Designing a minibinder against ribosomal protein uL14c

A protein surface that mixes hydrocarbon with charge poses an awkward chemical problem. A binder gains by shielding nonpolar side chains from water, but it pays for any nearby charge that it buries without a partner. The site considered here, on large ribosomal subunit protein uL14c from flowering plants (Mesangiospermae), was such a surface: valines and isoleucines on beta strands, with arginines, glutamates and loops around them.

The target sequence: MIQPQTYLNVADNSGARKLMCIRILGASNRRYAYIGDIVVAVIKEAVPNTTLERSEVIRAVIVRTCKELKRSNGIIIQYDDNAAVVIDKEGNPKGTRIFCAIARELRQLNFTKIVSLAPEVL

The starting design, a 78-residue minibinder: GDEEIDYLIIKLIDLVTRLRRTRSKREARRIIREILRTLRRLRRAAERDEDSDEELKETVKEITEIVLETIKRAIAAA

A model of the two together, with the target as the first chain:
């Protein structure tokens, strides 16, 4: 379950490695973030000598979750971690590459730029 | 409501990012004033929420700490 105080892996090469979620944007009555939700997060680990640094607050989109996803064909998908991609205020990824798999639901949610950078869409 | 709180948080993120990037002392002072104004609005909005939960209070507390630390660093660099 992704909620404030949940740590997230960064699935891109933006320079951030670990995030901590502090707010789920647009979640009036929801307590958890799901695939495609945009969160506000604090960078807890970052690669040295990049534009992103520890303690910086950024926006990110959830691309993997440990929560089971039941799809319409009856298949259940579950990722090994909770992961996010760092985005700018226009919703574009700040990195140029995405690592590992991301959820195919992101295509339906119009995150086409992110999907195009991913090596695997499950 | 939640839309106002989200707007204020996003505005704070943008302002803090600009403060980290600026090299102008005059621009930094302008940004700091706007940050503090926006932070006061966020804290008031969170307090007016009669249904305010512990989660929102913790989020506001976290943002406040980050904002103040960013301001301290900006002042020290001047």
């Amino acid at each position: 379950m992704i909620q404030p105080q949940t740590y997230l892996n960064v699935a891109d090469n933006s320079g951030a490695r670990k995030l901590m979620c502090i707010r789920i944007l647009g979640a009036s009555n929801r307590r958890y973030a799901y695939i495609g939700d945009i969160v506000v997060a604090v960078i807890k680990e970052a690669v040295p000598n990049t534009t992103l640094e520890r303690s910086e607050v950024i926006r990110a989109v959830i691309v993997r979750t440990c929560k089971e996803l039941k799809r319409s064909n009856g298949i259940i998908i579950q990722y090994d971690d909770n992961a996010a991609v760092v985005i700018d205020k226009e919703g574009n990824p700040k990195g140029t590459r995405i690592f590992c798999a991301i959820a195919r639901e992101l295509r339906q949610l119009n995150f086409t730029k992110i999907v195009s950078l991913a090596p695997e869409v499950l | 409501g939640d839309e106002e709180i989200d707007y204020l948080i996003i505005k704070l993120i943008d302002l803090v990012t600009r403060l980290r990037r600026t090299r102008s002392k005059r621009e930094a002072r302008r940004i700091i004033r706007e940050i503090l104004r926006t932070l006061r609005r966020l804290r008031r909005a969170a307090e007016r929420d009669e249904d305010s939960d512990e989660e929102l209070k913790e989020t506001v507390k976290e943002i406040t700490e980050i904002v103040l630390e960013t301001i301290k660093r900006a002042i020290a660099a001047a």

All structures and effects described here were predicted by computation, not measured, and real binding may differ.

The starting binder met the target with its first and third helices. Its I9, I10, I13, I63 and I66 covered target I22, L25, V40, V42 and V57. Around them, binder D2 and D6 paired with target R23, binder D14 with target R59, and binder R20 and R21 with target E53 and E56, respectively. Every replacement below was made in the binder, and each mutant was compared with the baseline, meaning the best design up to that point.

I13M/R20K, in helix 1, was likely a wash, and the baseline stood. Methionine kept the isoleucine's contacts with target V40 and V57 and also reached I58. Binder R20 had formed a salt bridge with target E53 and leaned on E56, whereas lysine only grazed E56. A small gain may have cancelled a small loss, or neither replacement may have mattered much.

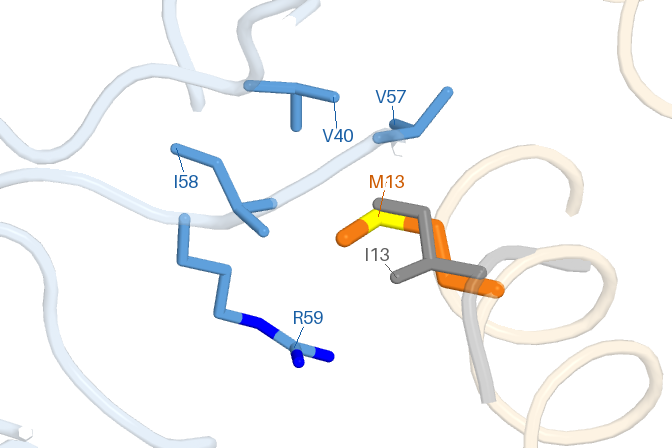
Binder I13M beside target V40, V57, I58 and R59, with the old side chain gray, the new one orange and target residues blue. Each close-up shows one of several predicted models, with close polar atoms joined by dashes; only those that persist from model to model count as bonds in the text.

The D2T/I13E mutant was expected to bind less avidly than the baseline and was dropped. Threonine, near the start of helix 1, gave up the salt bridge to target R23. Glutamate at position 13 found a salt bridge to target R59 but let go of V40. It also brought a charge against target V57, and stripping water from a carboxylate can cost more than an ion pair repays, although either replacement could have been responsible.

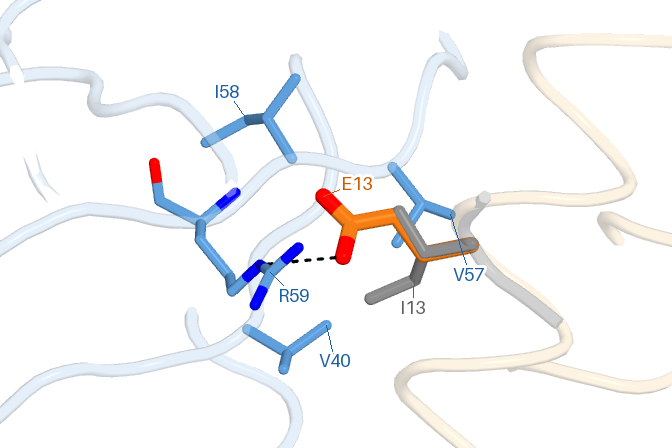
Binder I13E with target V40, V57, I58 and R59.

In the I10V/T59I mutant, predicted recognition of the target was poorer than in the baseline. Valine in helix 1 still rested on target L25, as isoleucine had. In helix 3, T59 had hydrogen bonded to the backbone of target I22 and lain against R23. Isoleucine, which has no hydroxyl, offered only nonpolar contact with target P4 and I22. The lost hydrogen bond was the more visible change, but this pair could not assign blame. Neither replacement was kept.

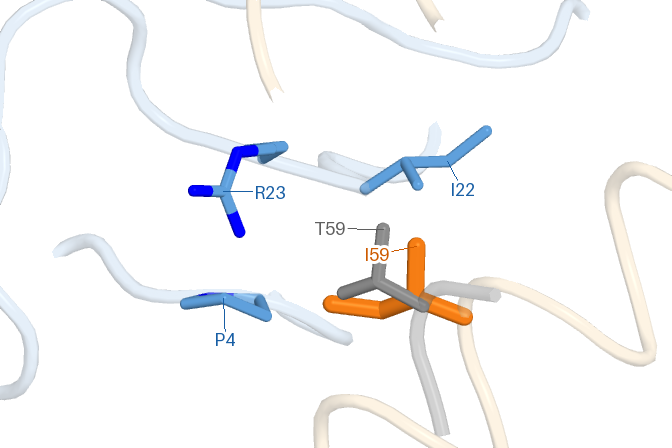
Binder T59I with target P4, I22 and R23.

The R21K/E62G mutant's engagement with the target likely faded, so it was set aside. Lysine did not maintain the salt bridge from binder R21 to target E56. Binder E62 had only brushed target Q5, M20, I22 and K44, so glycine removed little direct contact. Glycine favors helices poorly, however, and may have loosened helix 3.

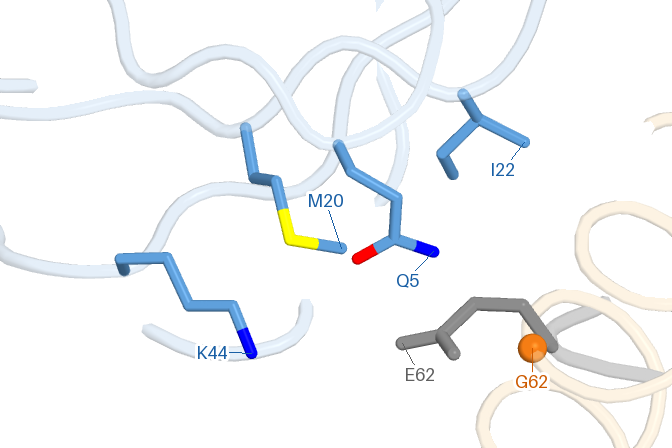
Binder E62G with target Q5, M20, I22 and K44.

With T59I alone, affinity was estimated to be lower than the baseline's, and threonine stayed. This time the isoleucine touched only target P4, with neither the bond to the I22 backbone nor the contact with R23. The replacement was therefore harmful without I10V, which suggested that this position benefited from a side chain able to hydrogen bond.

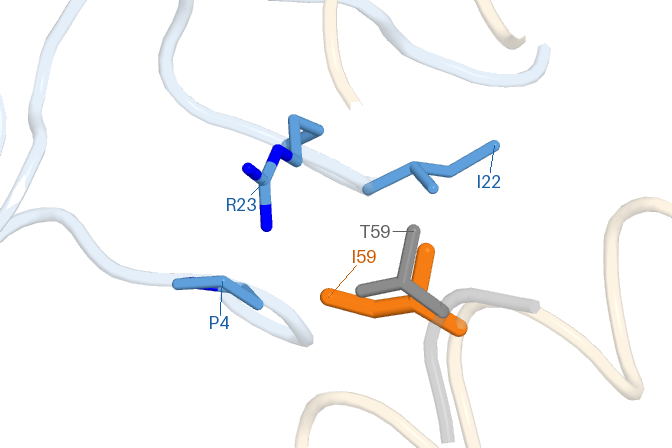
The single replacement T59I with target P4, I22 and R23.

Following D2A, the target was predicted to be bound about as well as by the baseline, which remained in place. Alanine exchanged the salt bridge to target R23 for contact with S28 in the neighboring loop. That ion pair was apparently dispensable, perhaps because binder D6 already paired with the same arginine.

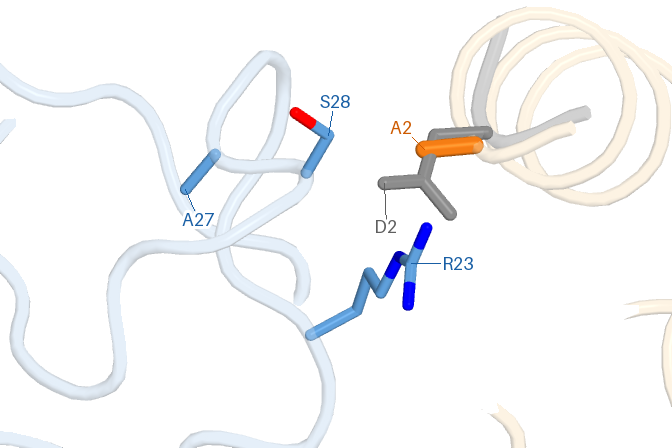
Binder D2A with target R23, A27 and S28.

I10N was likely an improvement, and it became the baseline. Isoleucine at this helix 1 position had lain against target L25. Asparagine instead hydrogen bonded with target R59, partly through backbone atoms, and binder I13 also settled against that arginine. A neutral amide seemed to serve better here than hydrocarbon, presumably because it could satisfy polar groups at the edge of the nonpolar patch.

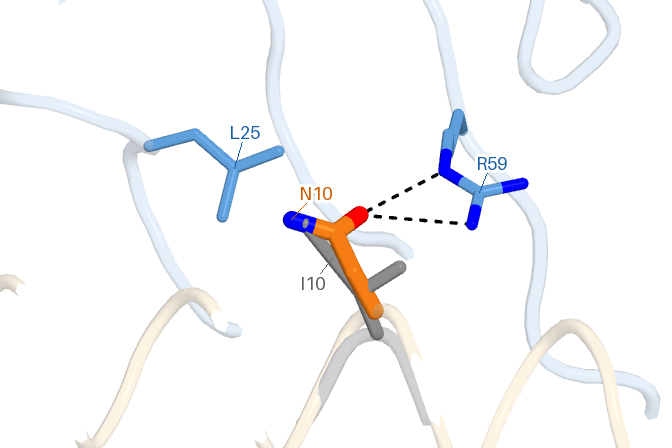
Binder I10N with target L25 and R59.

The R20H/E55Y mutant was expected to bind far less avidly than this baseline and was discarded. Binder R20 had been forming salt bridges with target E53 and E56. Histidine, shorter and mostly uncharged at neutral pH, scarcely reached E56. Tyrosine in helix 3 sat on target P4 as glutamate had, while binder D2 lost a backbone hydrogen bond with target R23. The missing ion pairs offered the simplest explanation, though the bulky tyrosine may have contributed.

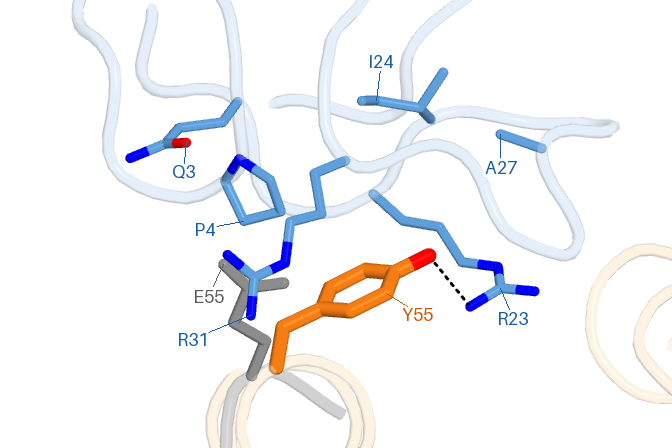
Binder E55Y with target Q3, P4, R23, I24, A27 and R31.

In the E58D mutant, modelled recognition was about equal to the baseline's, and the replacement was not adopted. Shortening this helix 3 side chain removed a marginal contact with target Q5. The backbone hydrogen bond between binder D2 and target R23 disappeared here too, so its loss probably did not explain the previous mutant's large decline.

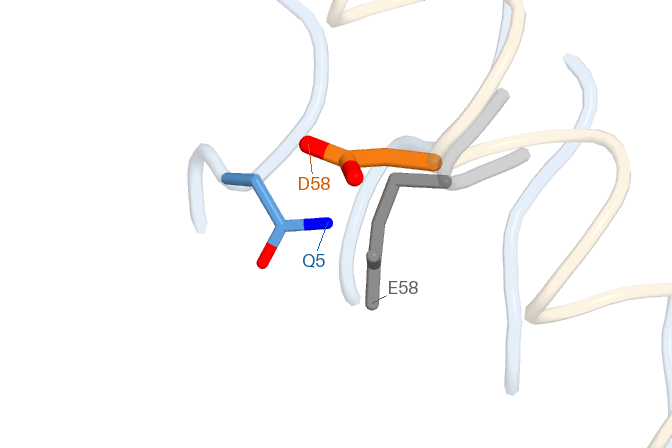
Binder E58D with target Q5.

The D6I/I13F mutant's engagement likely fell away sharply, and it was rejected. It could not be placed reliably on the target, leaving only the old contacts to reason from. Binder D6 had paired with target R23, touched L25 and hydrogen bonded to the G26 backbone, and isoleucine could supply none of that polar chemistry. Binder I13 had fitted against target V40, V57 and R59, where a rigid aromatic ring may have been too large.

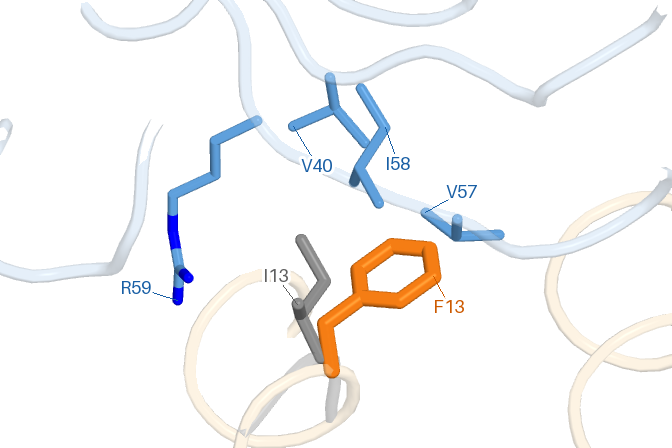
Binder I13F, laid onto the baseline's pose, with target V40, V57, I58 and R59.

The D2L/I66L mutant's affinity was estimated to be higher than the baseline's, and both replacements were carried forward with N10. Leucine at position 2 left target R23 and lay along A27 and S28. In helix 3, L66 preserved the contacts with target V42 and V57 and added S55. Elsewhere, binder E3 met target A27, binder D6 hydrogen bonded to that residue's backbone, and binder I13 reached target I58, while binder I5 and I9 parted from target R23. A closer fit to the loop, to the strands or to both could have explained the gain.

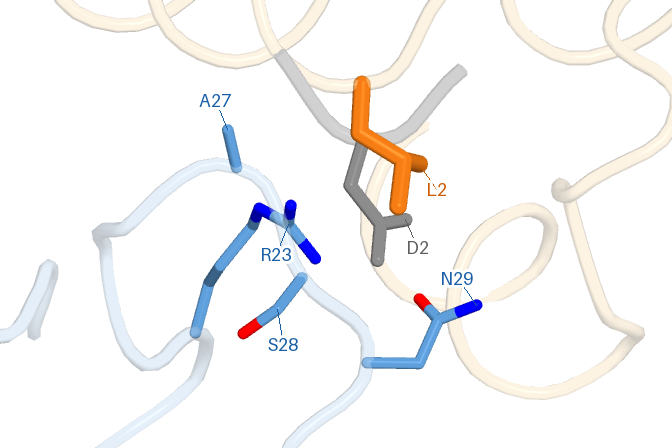
Binder D2L with target R23, A27, S28 and N29.

Following D6E/D14G, the target was predicted to be bound far worse than by the baseline. No trustworthy arrangement of the complex emerged, and the pair was dropped. Binder D6 had held target R23 and the backbone of G26 and A27, a geometry that the longer glutamate might not reproduce despite its identical charge. Glycine removed the side chain that had paired with target R59 and touched K89, and it may also have destabilized helix 1.

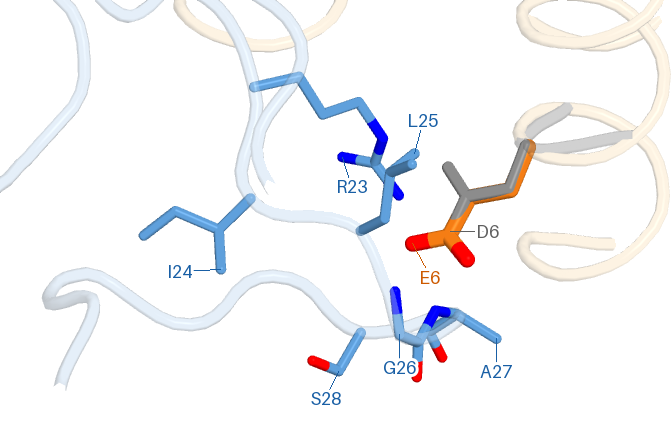
Binder D6E, laid onto the baseline's pose, with target R23, I24, L25, G26, A27 and S28.

I9A/L66V was likely a large setback and was not retained. Its position on the target was uncertain. In the baseline, binder I9 had covered target V40, and binder L66 had covered target V42, S55 and V57. Both new side chains were nonpolar but smaller, so they plausibly left gaps over the valines under both helices at once.

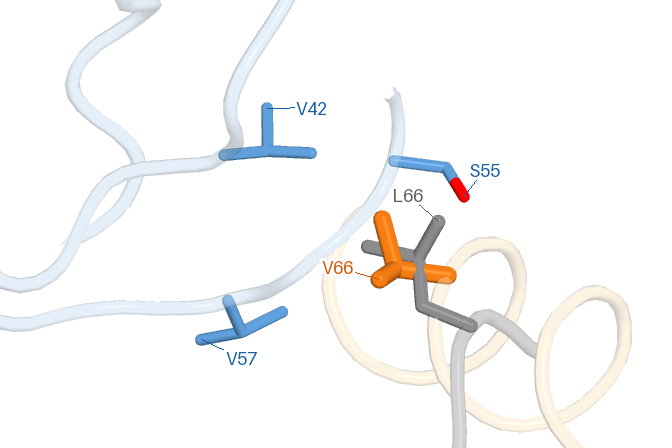
Binder L66V with target V42, S55 and V57.

The D14T/R73S mutant was expected to bind much less avidly than the baseline, which was kept. Threonine lost the salt bridge to target R59 and only skimmed that residue and K89. Serine in helix 3 removed a faint contact with target E53. Farther away, binder E3, D51 and L56 separated from target A27, N29 and R23, respectively. The lost aspartate was the stronger suspect, although R73 may have contributed longer-range attraction.

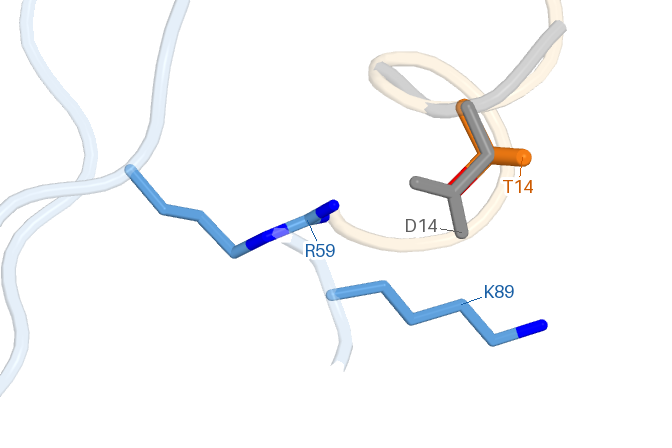
Binder D14T with target R59 and K89.

In the L2K/D53E mutant, computed recognition was poorer than in the baseline, and neither replacement survived. Lysine kept the contact with target S28 but not A27, and binder E3 and D6 also lost their hold on A27. In a binder loop, position 53 went from a glancing contact with target N29 to a salt bridge with R31, while binder D51 lost its backbone hydrogen bond with target N29. The new ion pair apparently did not make up for a looser fit along the target loop.

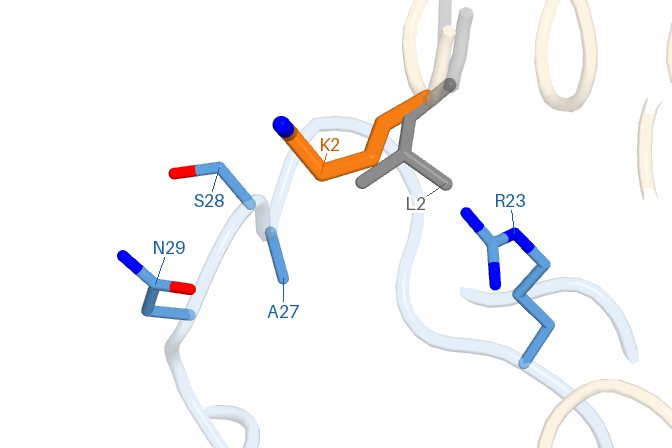
Binder L2K with target R23, A27, S28 and N29.

The E55P/T59Q mutant's engagement likely intensified, making it the new baseline. Glutamine gave up threonine's bond to the backbone of target I22, but lay against I22 and R23 and hydrogen bonded to R23. Unlike the isoleucine tried earlier, it thus preserved a polar link. Binder E62 also gained a hydrogen bond to target Q5 and contact with I22. Proline lost glutamate's contact with target P4, yet may have steadied the beginning of helix 3. The credit belonged to the pair, since neither was tested alone.

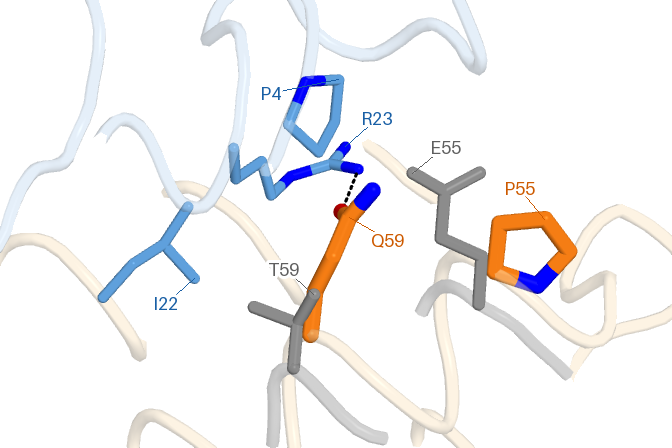
Binder T59Q and E55P with target P4, I22 and R23.

The R20E/D53S mutant's affinity was estimated to be far lower than the baseline's. It yielded no dependable model of the complex and was rejected. Binder R20 had paired with target E53 and rested on E56, so glutamate there would probably have been repelled by both. Serine also replaced binder D53, which had touched target N29, and its share of the damage could not be separated.

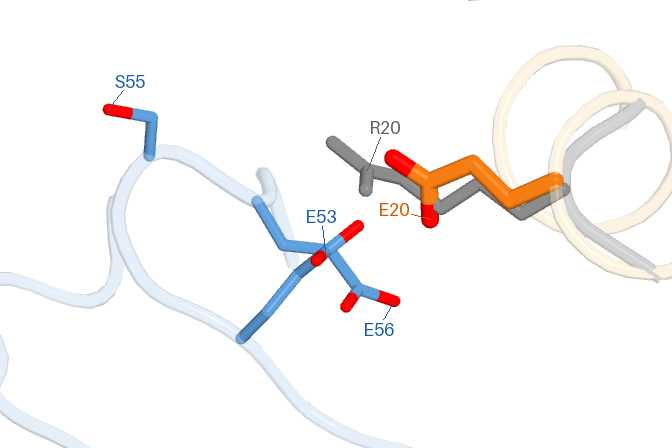
Binder R20E, laid onto the baseline's pose, with target E53, S55 and E56.

The best design overall was D2L/I10N/E55P/T59Q/I66L. It was predicted to be far better than the starting design, and its interface was modelled with confidence.

Its sequence: GLEEIDYLINKLIDLVTRLRRTRSKREARRIIREILRTLRRLRRAAERDEDSDEPLKEQVKEITELVLETIKRAIAAA

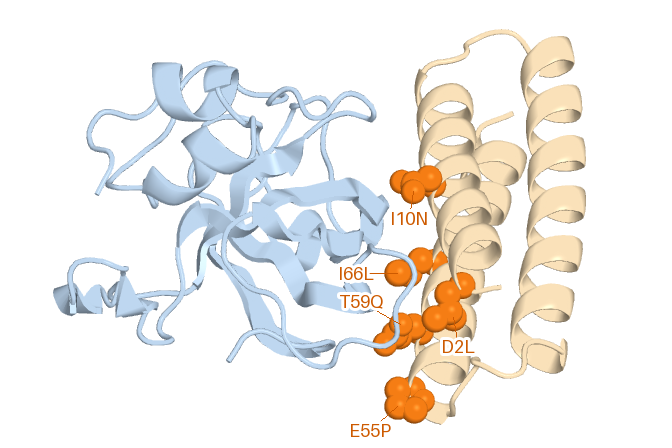
The whole final complex, with the target pale blue, the binder pale orange and the side chains that differ from the start as orange spheres.

Taken together, the predictions favored a center of medium-sized aliphatic side chains, with binder I9, I13, I63 and L66 covering target I22, V40, V42 and V57. Around it they favored complementary charges: binder D6 at target R23 and the adjoining loop backbone, binder D14 at target R59, and binder R20 at target E53 and E56. Neutral hydrogen bonding side chains also suited the target's arginines, with binder N10 at target R59 and binder Q59, introduced alongside P55, at target R23. Binder L2, introduced alongside L66, covered target A27 and S28.

The predictions disfavored isoleucine at binder position 59. They also went against mutants that shrank the nonpolar center, put a charge or an aromatic ring at position 13, altered D6 or D14, removed the positive charge at position 20, placed lysine at position 2 or introduced glycine into a helix. Those warnings came from paired replacements, so each remained an inference about which change had done the harm.